Fitting a minibinder to a Nostoc tetratricopeptide protein

This site poses a problem of mixed chemistry. Its strands, loops and a short helix set oily side chains beside charged ones, so a binder has to cover the first without leaving the second buried and unpaired. The target is a tetratricopeptide protein from Nostoc, possibly just one domain of it, and the binder has 92 residues. Every structure and every shift in binding here is computed, not measured.

Target sequence: MFLQGHEDWVNSVAFSPDGQRIVSGSNDKTVRLWDVNGQPIGQPFVGHEDWVRSVAFSPDSQRIVSGSDDETIRIWDATTGDCLRVISYKFCAGLNITGVTGLTSAQRIALKLMGAIDNS

Starting binder: SSLLEGFDAFYAPVASVRAQLEDPAELRVFAPRAKRAFTRLAELIPDRELGREAKRIVREVFEESPGLSPEEKLEEVRRRMRRLFRAADEEQ

Co-folded model of the target and the binder:
């Protein structure tokens, strides 16, 4: 079985639990669906801003979950391709804590991991 | 303040994301993201020995414990990191 249509490396593939479909995630930033013969179903799922590293179907085969280097998890409707949820852990993007006092070293580390800028 | 308090502050956003996940597929997709966050934490620890021990915990829990579910891995890494940082605090 081969999955042709992604424009870059495929990082993750999974069968739906009902055995009828295959989902893939790629460095081309898309999630794609395929039938079991490897033929594409619908249009690519677009929304991730970086490589899609992992994909899976929900247990009822009706939703798709994807994880990306853009630091989000997205939940998609497997029939329509609509993005239903975006779960992000980059809560401090744009926050600048350079020179801010009253933060412990560990608090600074945690904020930087969540996207804060610290040029100390 | 303490290293343990700092770790708990780091972990709070991870726990917040975990709380939003509703099924096993979401947990399987989140686990590699959580591993990356703990790896970055370990890399930012200034003490080299403590950093090496934190990295070892991440490797052992996420790469060398295939019998643990994604949720169990998150609980185990939290537990072991808290033990590590508590011990480090006591040496200060």
């Amino acid at each position: 079985m081969f999955l042709q249509g992604h424009e870059d490396w495929v990082n993750s593939v999974a069968f739906s639990p009902d055995g009828q479909r295959i989902v893939s995630g790629s460095n081309d930033k898309t999630v794609r669906l395929w039938d079991v013969n490897g033929q594409p179903i619908g249009q690519p799922f677009v929304g991730h801003e970086d490589w899609v590293r992992s994909v899976a179907f929900s247990p009822d085969s009706q939703r798709i979950v994807s994880g990306s280097d853009d630091e989000t998890i997205r939940i998609w409707d497997a029939t329509t391709g609509d993005c239903l949820r975006v779960i992000s852990y980059k809560f401090c993007a744009g926050l600048n804590i350079t020179g801010v006092t009253g933060l412990t070293s560990a608090q600074r580390i945690a904020l930087k991991l969540m996207g804060a800028i610290d040029n100390s | 303040s303490s290293l343990l308090e700092g770790f708990d502050a780091f972990y709070a956003p991870v726990a917040s994301v975990r709380a939003q996940l509703e099924d096993p597929a979401e947990l399987r997709v989140f686990a590699p993201r959580a591993k990356r966050a703990f790896t970055r934490l370990a890399e930012l620890i200034p003490d080299r020995e403590l950093g090496r021990e934190a990295k070892r915990i991440v490797r052992e829990v996420f790469e060398e414990s295939p019998g643990l579910s994604p949720e169990e891995k998150l609980e185990e890494v939290r537990r072991r990191m808290r033990r590590l940082f508590r011990a480090a605090d006591e040496e200060q």

Each step changes the parent sequence, meaning the best design so far. Binder residues are spelled out in full, while three-letter names belong to the target.

1. Problem: Does changing phenylalanine 10 to alanine, glutamine 20 to aspartate, leucine 68 to proline and glutamate 91 to serine cost us binding? Phenylalanine rests on the target's Ala110 and Leu113, and glutamine meets Ile87 and makes a backbone hydrogen bond with Arg85. The others have no stable contact. Solution: Yes, binding is predicted to fall, and no reliable pose emerges. Removing the ring may uncover a hydrophobic patch.

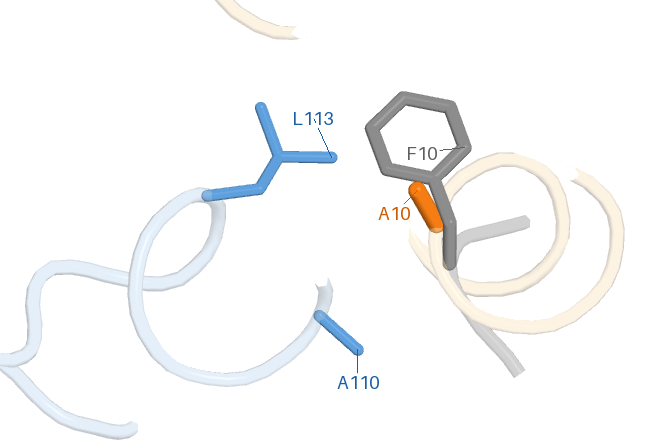
Phenylalanine 10 to alanine near Ala110 and Leu113, with the old side chain gray, the new one orange and target residues blue. These views use one predicted model apiece and draw its polar contacts as dashes; some don't hold up in repeat predictions, and the text doesn't count them.

2. Problem: Would glycine 6 to leucine, alanine 9 to tyrosine, leucine 21 to methionine and glutamate 26 to glycine make a stronger or weaker candidate? The first three graze Ala106, Ala110 and Ile87 respectively, while glutamate lies against Val65 and pairs with Arg85. Solution: Much weaker, the prediction suggests, with no dependable pose. Added bulk could crowd the target's helix, and glycine cannot form glutamate's salt bridge.

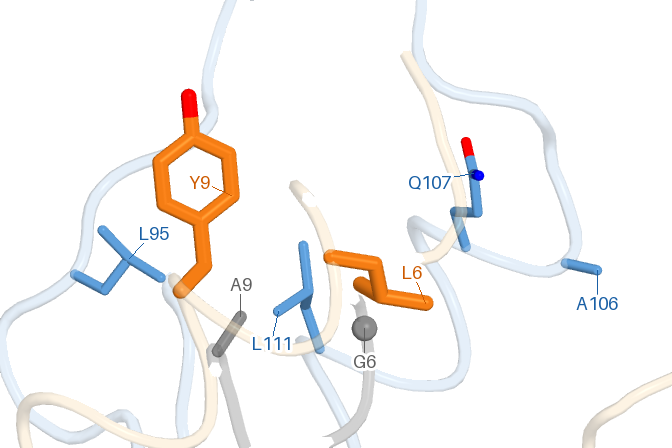
Glycine 6 to leucine and alanine 9 to tyrosine, with Ala106, Gln107 and Leu111.

3. Problem: How does a variant with glutamate 26 to alanine, arginine 36 to phenylalanine and glutamate 91 to serine compare with the parent? Glutamate 26 pairs with Arg85, arginine pairs with Asp69, and glutamate 91 has no lasting contact. Solution: It is predicted to bind more weakly, and its placement is uncertain. Stripping away complementary charges is a plausible cause.

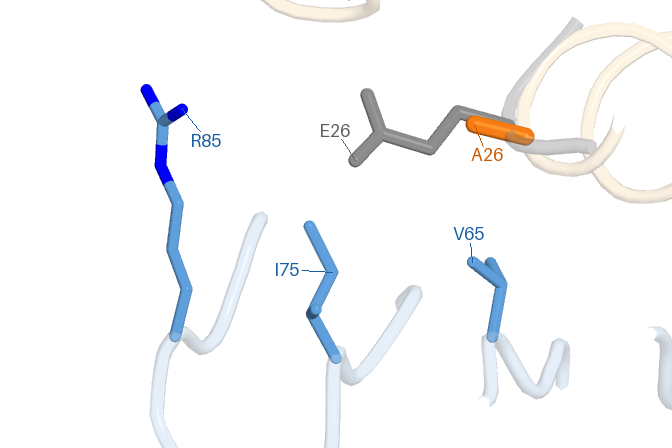
Glutamate 26 to alanine beside Val65, Ile75 and Arg85.

4. Problem: Suppose we change glycine 6 to phenylalanine, phenylalanine 7 to tyrosine, valine 17 to leucine and arginine 28 to lysine. Is the binder poorer? Positions 6 and 7 brush Ala106, valine sits on Tyr89, and arginine skims Ala56 and Phe57. Solution: Yes, far poorer in the model, which finds no convincing pose. The larger side chains at 6 or 17 may not fit.

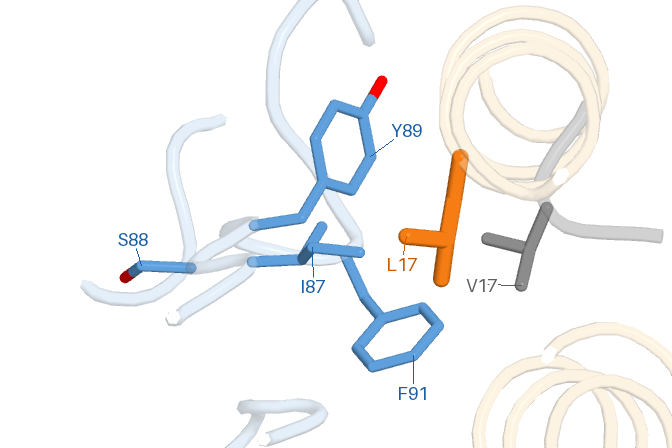
Valine 17 to leucine near Ile87, Tyr89 and Phe91.

5. Problem: Is there a binding cost to phenylalanine 10 to leucine, leucine 21 to methionine and glutamate 26 to arginine? Phenylalanine covers Ala110 and Leu113, leucine just reaches Ile87, and glutamate meets Val65 and Arg85. Solution: Yes, a large predicted loss, without a trustworthy pose. Arginine would put positive charge beside the target's Arg85, probably turning attraction into repulsion.

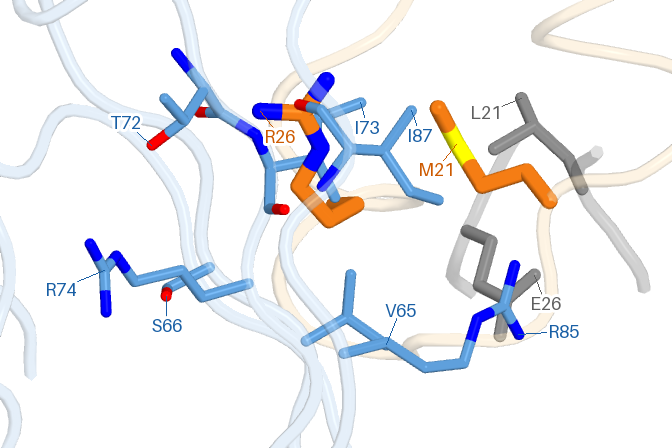
Glutamate 26 to arginine and leucine 21 to methionine, laid onto the parent's pose near Val65, Arg85 and Ile87.

6. Problem: Do leucine 3 to tyrosine, arginine 33 to methionine and leucine 44 to alanine give a stronger or weaker candidate? Leucine 3 has no regular partner. Arginine pairs with Asp69, hydrogen-bonds to the Ser68 backbone and touches Tyr89, while leucine 44 meets Ile109 and Leu113. Solution: Stronger, by prediction, and this becomes the parent. Tyrosine reaches Gln107, alanine touches Ala110, and methionine settles against Gly67, Ile73 and Tyr89. That largely nonpolar surface may suit an uncharged chain, though the credit cannot be divided among the changes.

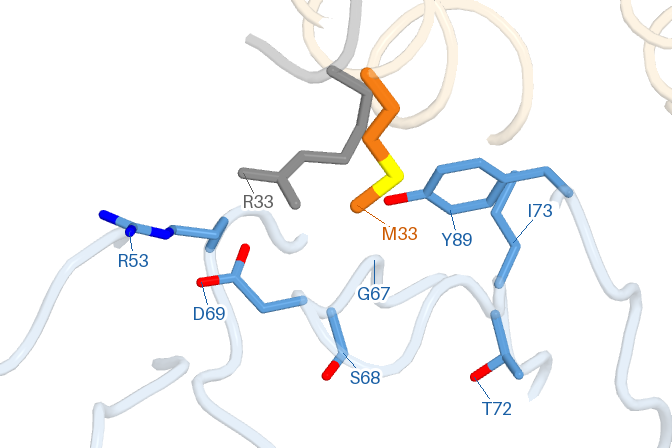
Arginine 33 to methionine among Gly67, Asp69, Ile73 and Tyr89.

7. Problem: How does binding compare after serine 16 to phenylalanine, alanine 37 to lysine and glutamate 53 to arginine? Only alanine has a stable contact, with Phe91. Solution: Predicted binding is about the same, so the parent stays. The pose moves, phenylalanine meets Phe91, and lysine pairs with Glu71 while lying on Tyr89. Position 53 stays clear of the target. The contacts do not explain why nothing is gained.

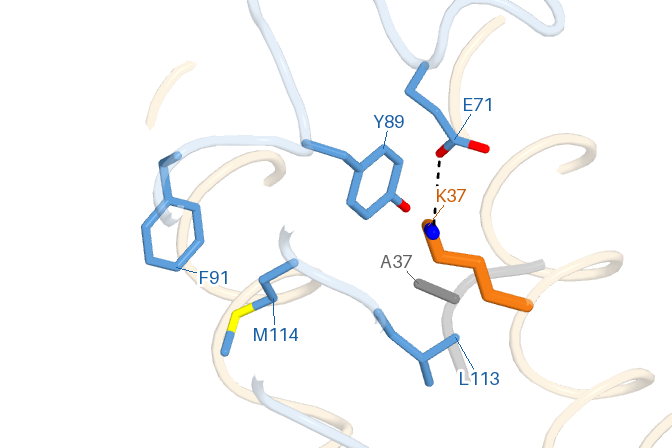
Alanine 37 to lysine with Glu71, Tyr89 and Phe91.

8. Problem: Suppose we change tyrosine 3 to tryptophan, valine 17 to leucine and glutamate 26 to arginine. Is the binder poorer? These residues currently touch Gln107, Tyr89, and Val65 with Ile75, respectively. Solution: Yes, it is expected to be much poorer, and no pose is secure. The changes at 17 and 26 each appeared in an earlier setback, so either could be responsible.

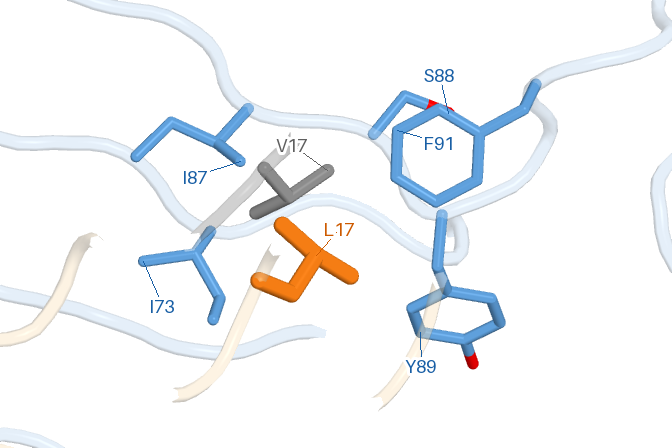
Valine 17 to leucine near Ile73, Ile87 and Tyr89.

9. Problem: Do we lose binding with alanine 25 to aspartate, arginine 28 to lysine, valine 29 to isoleucine and alanine 44 to leucine? Positions 25 and 28 skim the strand around Ala56, valine nestles against Ser54, Val55, Val65 and Ser66, and alanine 44 touches Ala110. Solution: Yes, predicted binding drops sharply, leaving no credible pose. The strands may have little room for isoleucine's extra carbon or aspartate's charge.

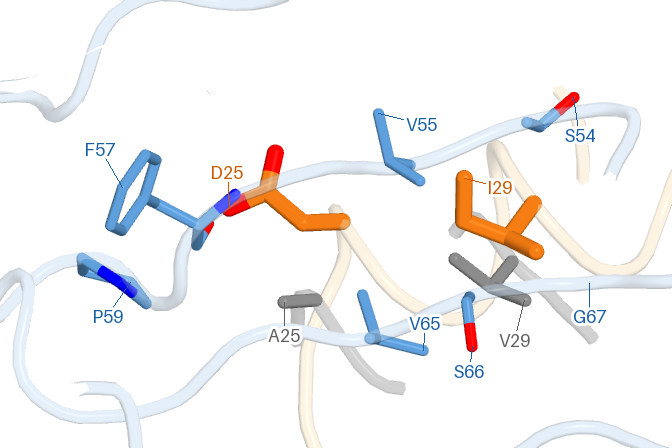
Valine 29 to isoleucine and alanine 25 to aspartate, with Val55, Phe57 and Val65.

10. Problem: Would phenylalanine 10 to isoleucine, proline 32 to glutamate and alanine 37 to lysine strengthen or weaken the candidate? Phenylalanine now lies on Met114, proline grazes Ser54, and alanine touches Phe91. Solution: It looks stronger in the model and becomes the parent. In a shifted pose, isoleucine contacts Phe91 and Met114, glutamate hydrogen-bonds to Ser54, and lysine pairs with Glu71 while crossing Tyr89 and Met114. Lysine brought no net gain in step 7, so its companions probably matter.

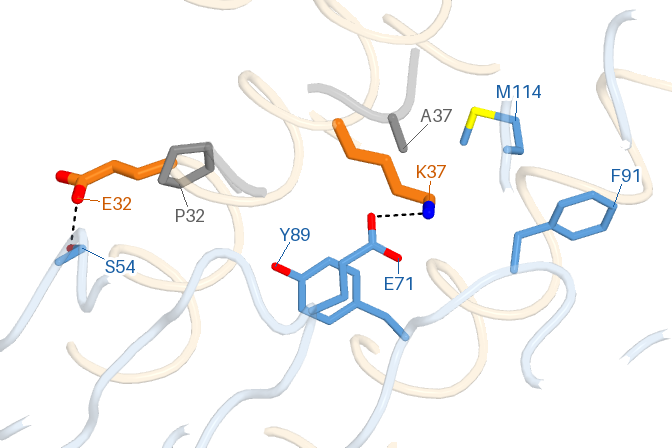
Alanine 37 to lysine and proline 32 to glutamate, with Ser54, Glu71 and Tyr89.

11. Problem: How does binding compare after glutamate 26 to glycine, valine 29 to proline, phenylalanine 30 to leucine and lysine 37 to arginine? Glutamate and valine meet the strands around Val65, phenylalanine touches Ile73 and Tyr89, and lysine pairs with Glu71. Solution: It is predicted to be far weaker. The pose shifts: glycine hardly reaches Val65, proline loses Val55, leucine loses Tyr89, and arginine trades Glu71 for the Leu113 backbone. Glycine and proline may also destabilize the binder's second helix.

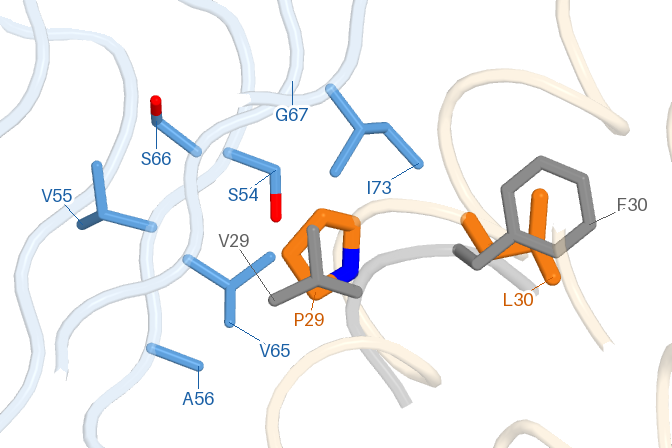
Valine 29 to proline and phenylalanine 30 to leucine, near Val55, Val65 and Ile73.

12. Problem: Suppose we change isoleucine 10 to valine, proline 13 to phenylalanine and glutamate 32 to glutamine. Is the binder poorer? Isoleucine contacts Phe91 and Met114, proline lies along Tyr89, Lys90 and Phe91, and glutamate bonds to Ser54. Solution: Yes, the model rates it poorer. Phenylalanine adds Val100, but valine only brushes Leu111, and glutamine touches Ser54 without the hydrogen bond. Valine may be too short for this patch.

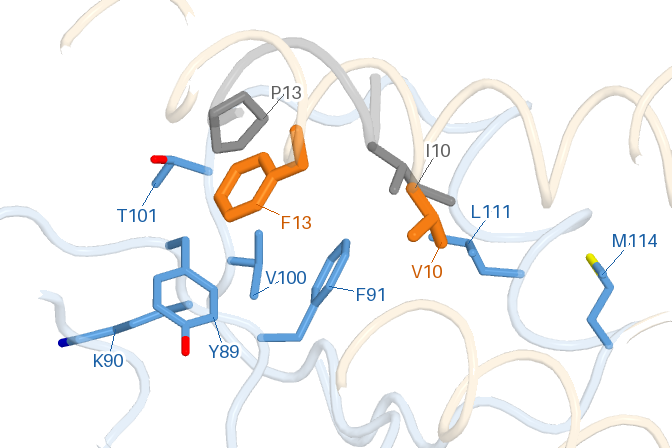
Proline 13 to phenylalanine and isoleucine 10 to valine, with Tyr89, Phe91 and Met114.

13. Problem: Do glycine 6 to aspartate, isoleucine 10 to leucine, phenylalanine 30 to leucine and lysine 37 to arginine cost any binding? Glycine grazes Gln107, isoleucine meets Phe91 and Met114, phenylalanine meets Ile73 and Tyr89, and lysine pairs with Glu71. Solution: No, predicted binding holds, and the parent is kept. Aspartate hydrogen-bonds to the Gln107 backbone, the leucines retain Met114 and Ile73, and arginine keeps the salt bridge. That points toward positions 26 and 29 as the trouble in step 11.

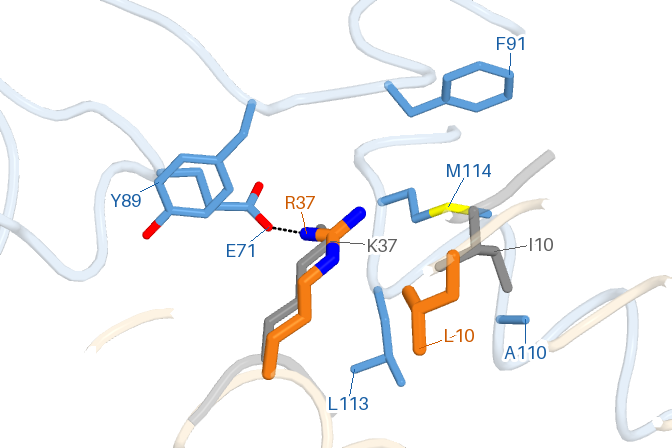
Lysine 37 to arginine and isoleucine 10 to leucine, with Glu71, Tyr89 and Met114.

14. Problem: Would serine 1 to alanine, glutamate 5 to aspartate and proline 46 to serine make a stronger or weaker candidate? Serine skims Thr104 and Gln107, glutamate Gln107, and proline Ile109. Solution: Neither; it is modelled as roughly equivalent, and the parent stands. Alanine rests on Ile109, aspartate grazes Ala110, and position 46 drifts out of contact. These fringe contacts probably contribute little.

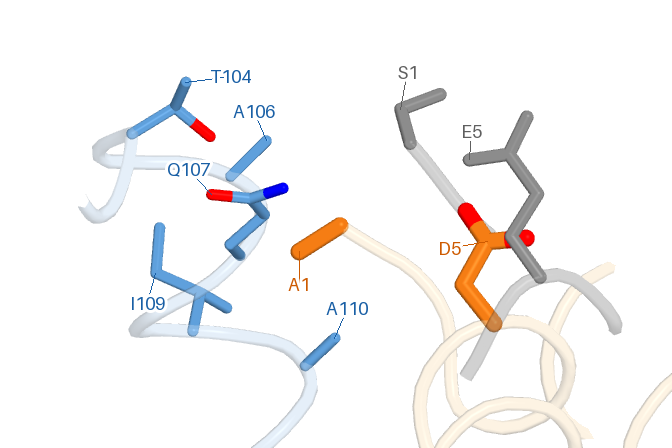
Serine 1 to alanine and glutamate 5 to aspartate, near Gln107, Ile109 and Ala110.

15. Problem: How does the variant with serine 1 to asparagine, valine 29 to aspartate and methionine 33 to aspartate compare? Serine is peripheral, valine sits on Ser54, Val55 and Val65, and methionine spans Arg53, Gly67, Ser68 and Tyr89. Solution: Its computed binding is far weaker, with no settled pose. Burying carboxylates here likely costs them their water with little compensation.

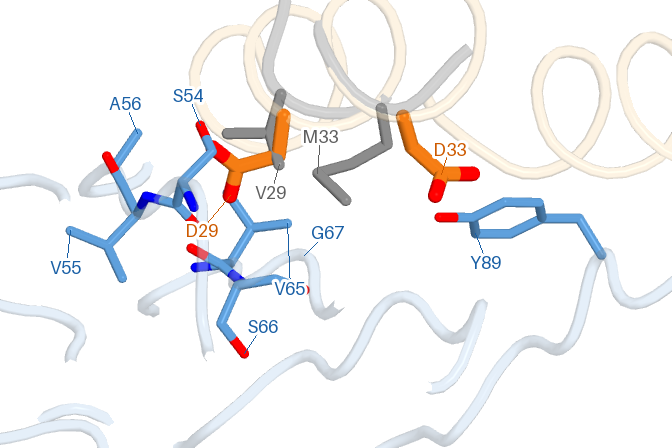
Methionine 33 to aspartate and valine 29 to aspartate, laid onto the parent's pose near Val55, Val65 and Tyr89.

16. Problem: Suppose we change proline 13 to leucine, leucine 41 to phenylalanine, glutamate 53 to arginine and glutamate 71 to aspartate. Is the binder poorer? Proline lines Tyr89, Lys90 and Phe91, leucine just reaches Met114, and neither glutamate engages the target. Solution: No, it is predicted to be better, and it becomes the parent. Leucine 13 bridges Tyr89, Phe91 and Met114, and phenylalanine covers Ile109 and Leu113, while 53 and 71 remain out of contact. Fuller hydrophobic packing is the likely explanation, though no change is tested alone.

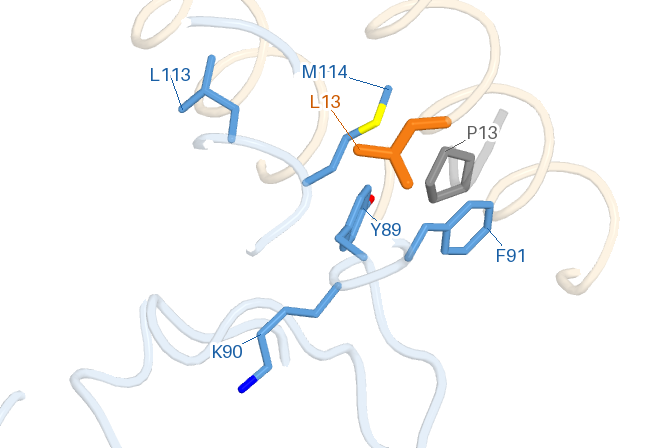
Proline 13 to leucine among Tyr89, Phe91 and Met114.

17. Problem: Is binding lost with glycine 6 to alanine, serine 16 to phenylalanine and phenylalanine 30 to leucine? Glycine brushes Ala106 and Ala110, serine touches Phe91, and phenylalanine now only grazes Ile73 and Tyr89. Solution: Yes, predicted binding falls, so the parent remains. Alanine meets Ala106, phenylalanine Phe91, and leucine Ile73 and Tyr89. Elsewhere, glutamate 5 loses Gln107 and isoleucine 10 loses Met114, hinting that the first helix is nudged out of place.

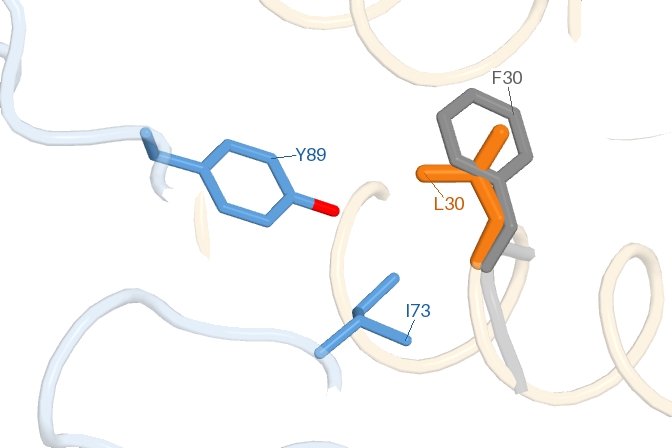
Phenylalanine 30 to leucine beside Ile73 and Tyr89.

18. Problem: Would glutamate 5 to glutamine, isoleucine 10 to phenylalanine, phenylalanine 30 to leucine and arginine 36 to proline strengthen or weaken the candidate? Glutamate hydrogen-bonds to Gln107, isoleucine covers Ala110, Leu113 and Met114, phenylalanine skims Ile73 and Tyr89, and arginine pairs with Asp69 beside the like-charged Arg53. Solution: It comes out weaker in the prediction and is set aside. Glutamine loses the hydrogen bond, phenylalanine 10 keeps only Ala110, leucine touches Ile73, and proline has no target partner. The lost salt bridge and thinner packing probably outweigh any relief of repulsion.

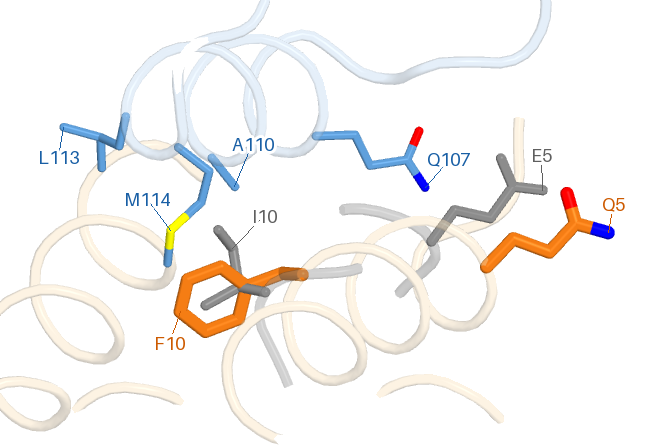
Isoleucine 10 to phenylalanine and glutamate 5 to glutamine, with Gln107, Ala110, Leu113 and Met114.

The best design is the parent from step 16, which carries the changes of steps 6, 10 and 16. Its modelled interface is confident, and it is predicted to bind far better than the starting design.

Final binder: SSYLEGFDAIYALVASVRAQLEDPAELRVFAEMAKRKFTRFAEAIPDRELGRRAKRIVREVFEESPGLSPDEKLEEVRRRMRRLFRAADEEQ

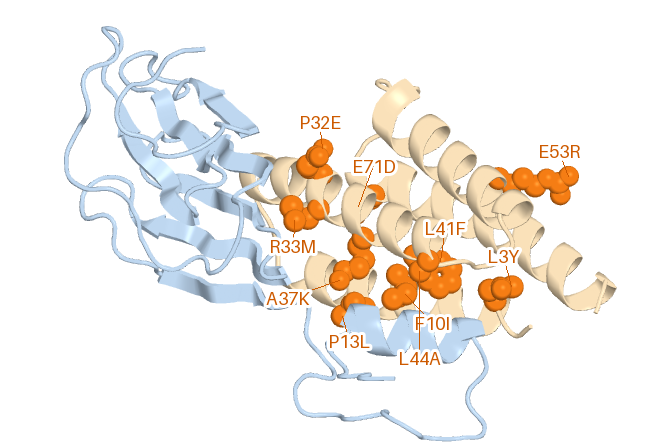
The final complex, with the target pale blue, the binder pale orange and side chains that differ from the start as orange spheres.

So what does this target want? Since changes always came in groups, the preferences are inferences. Along the target's helix and neighboring Tyr89 and Phe91, the predictions favor hydrophobic cover: isoleucine 10, leucine 13, valine 17 and phenylalanine 41, with a small alanine at 44. Against the strands, they favor a compact valine at 29 and an uncharged methionine at 33.

Around that core, they favor complementary charges: glutamate 26 near Arg63 in the final model, arginine 36 opposite Asp69, and lysine or arginine at 37 opposite Glu71. They disfavor replacing glutamate 26 with a small or positive residue, putting aspartate at 29 or 33, placing proline at 29 or 36, and adding hydrophobic bulk at 6, 17 or 29.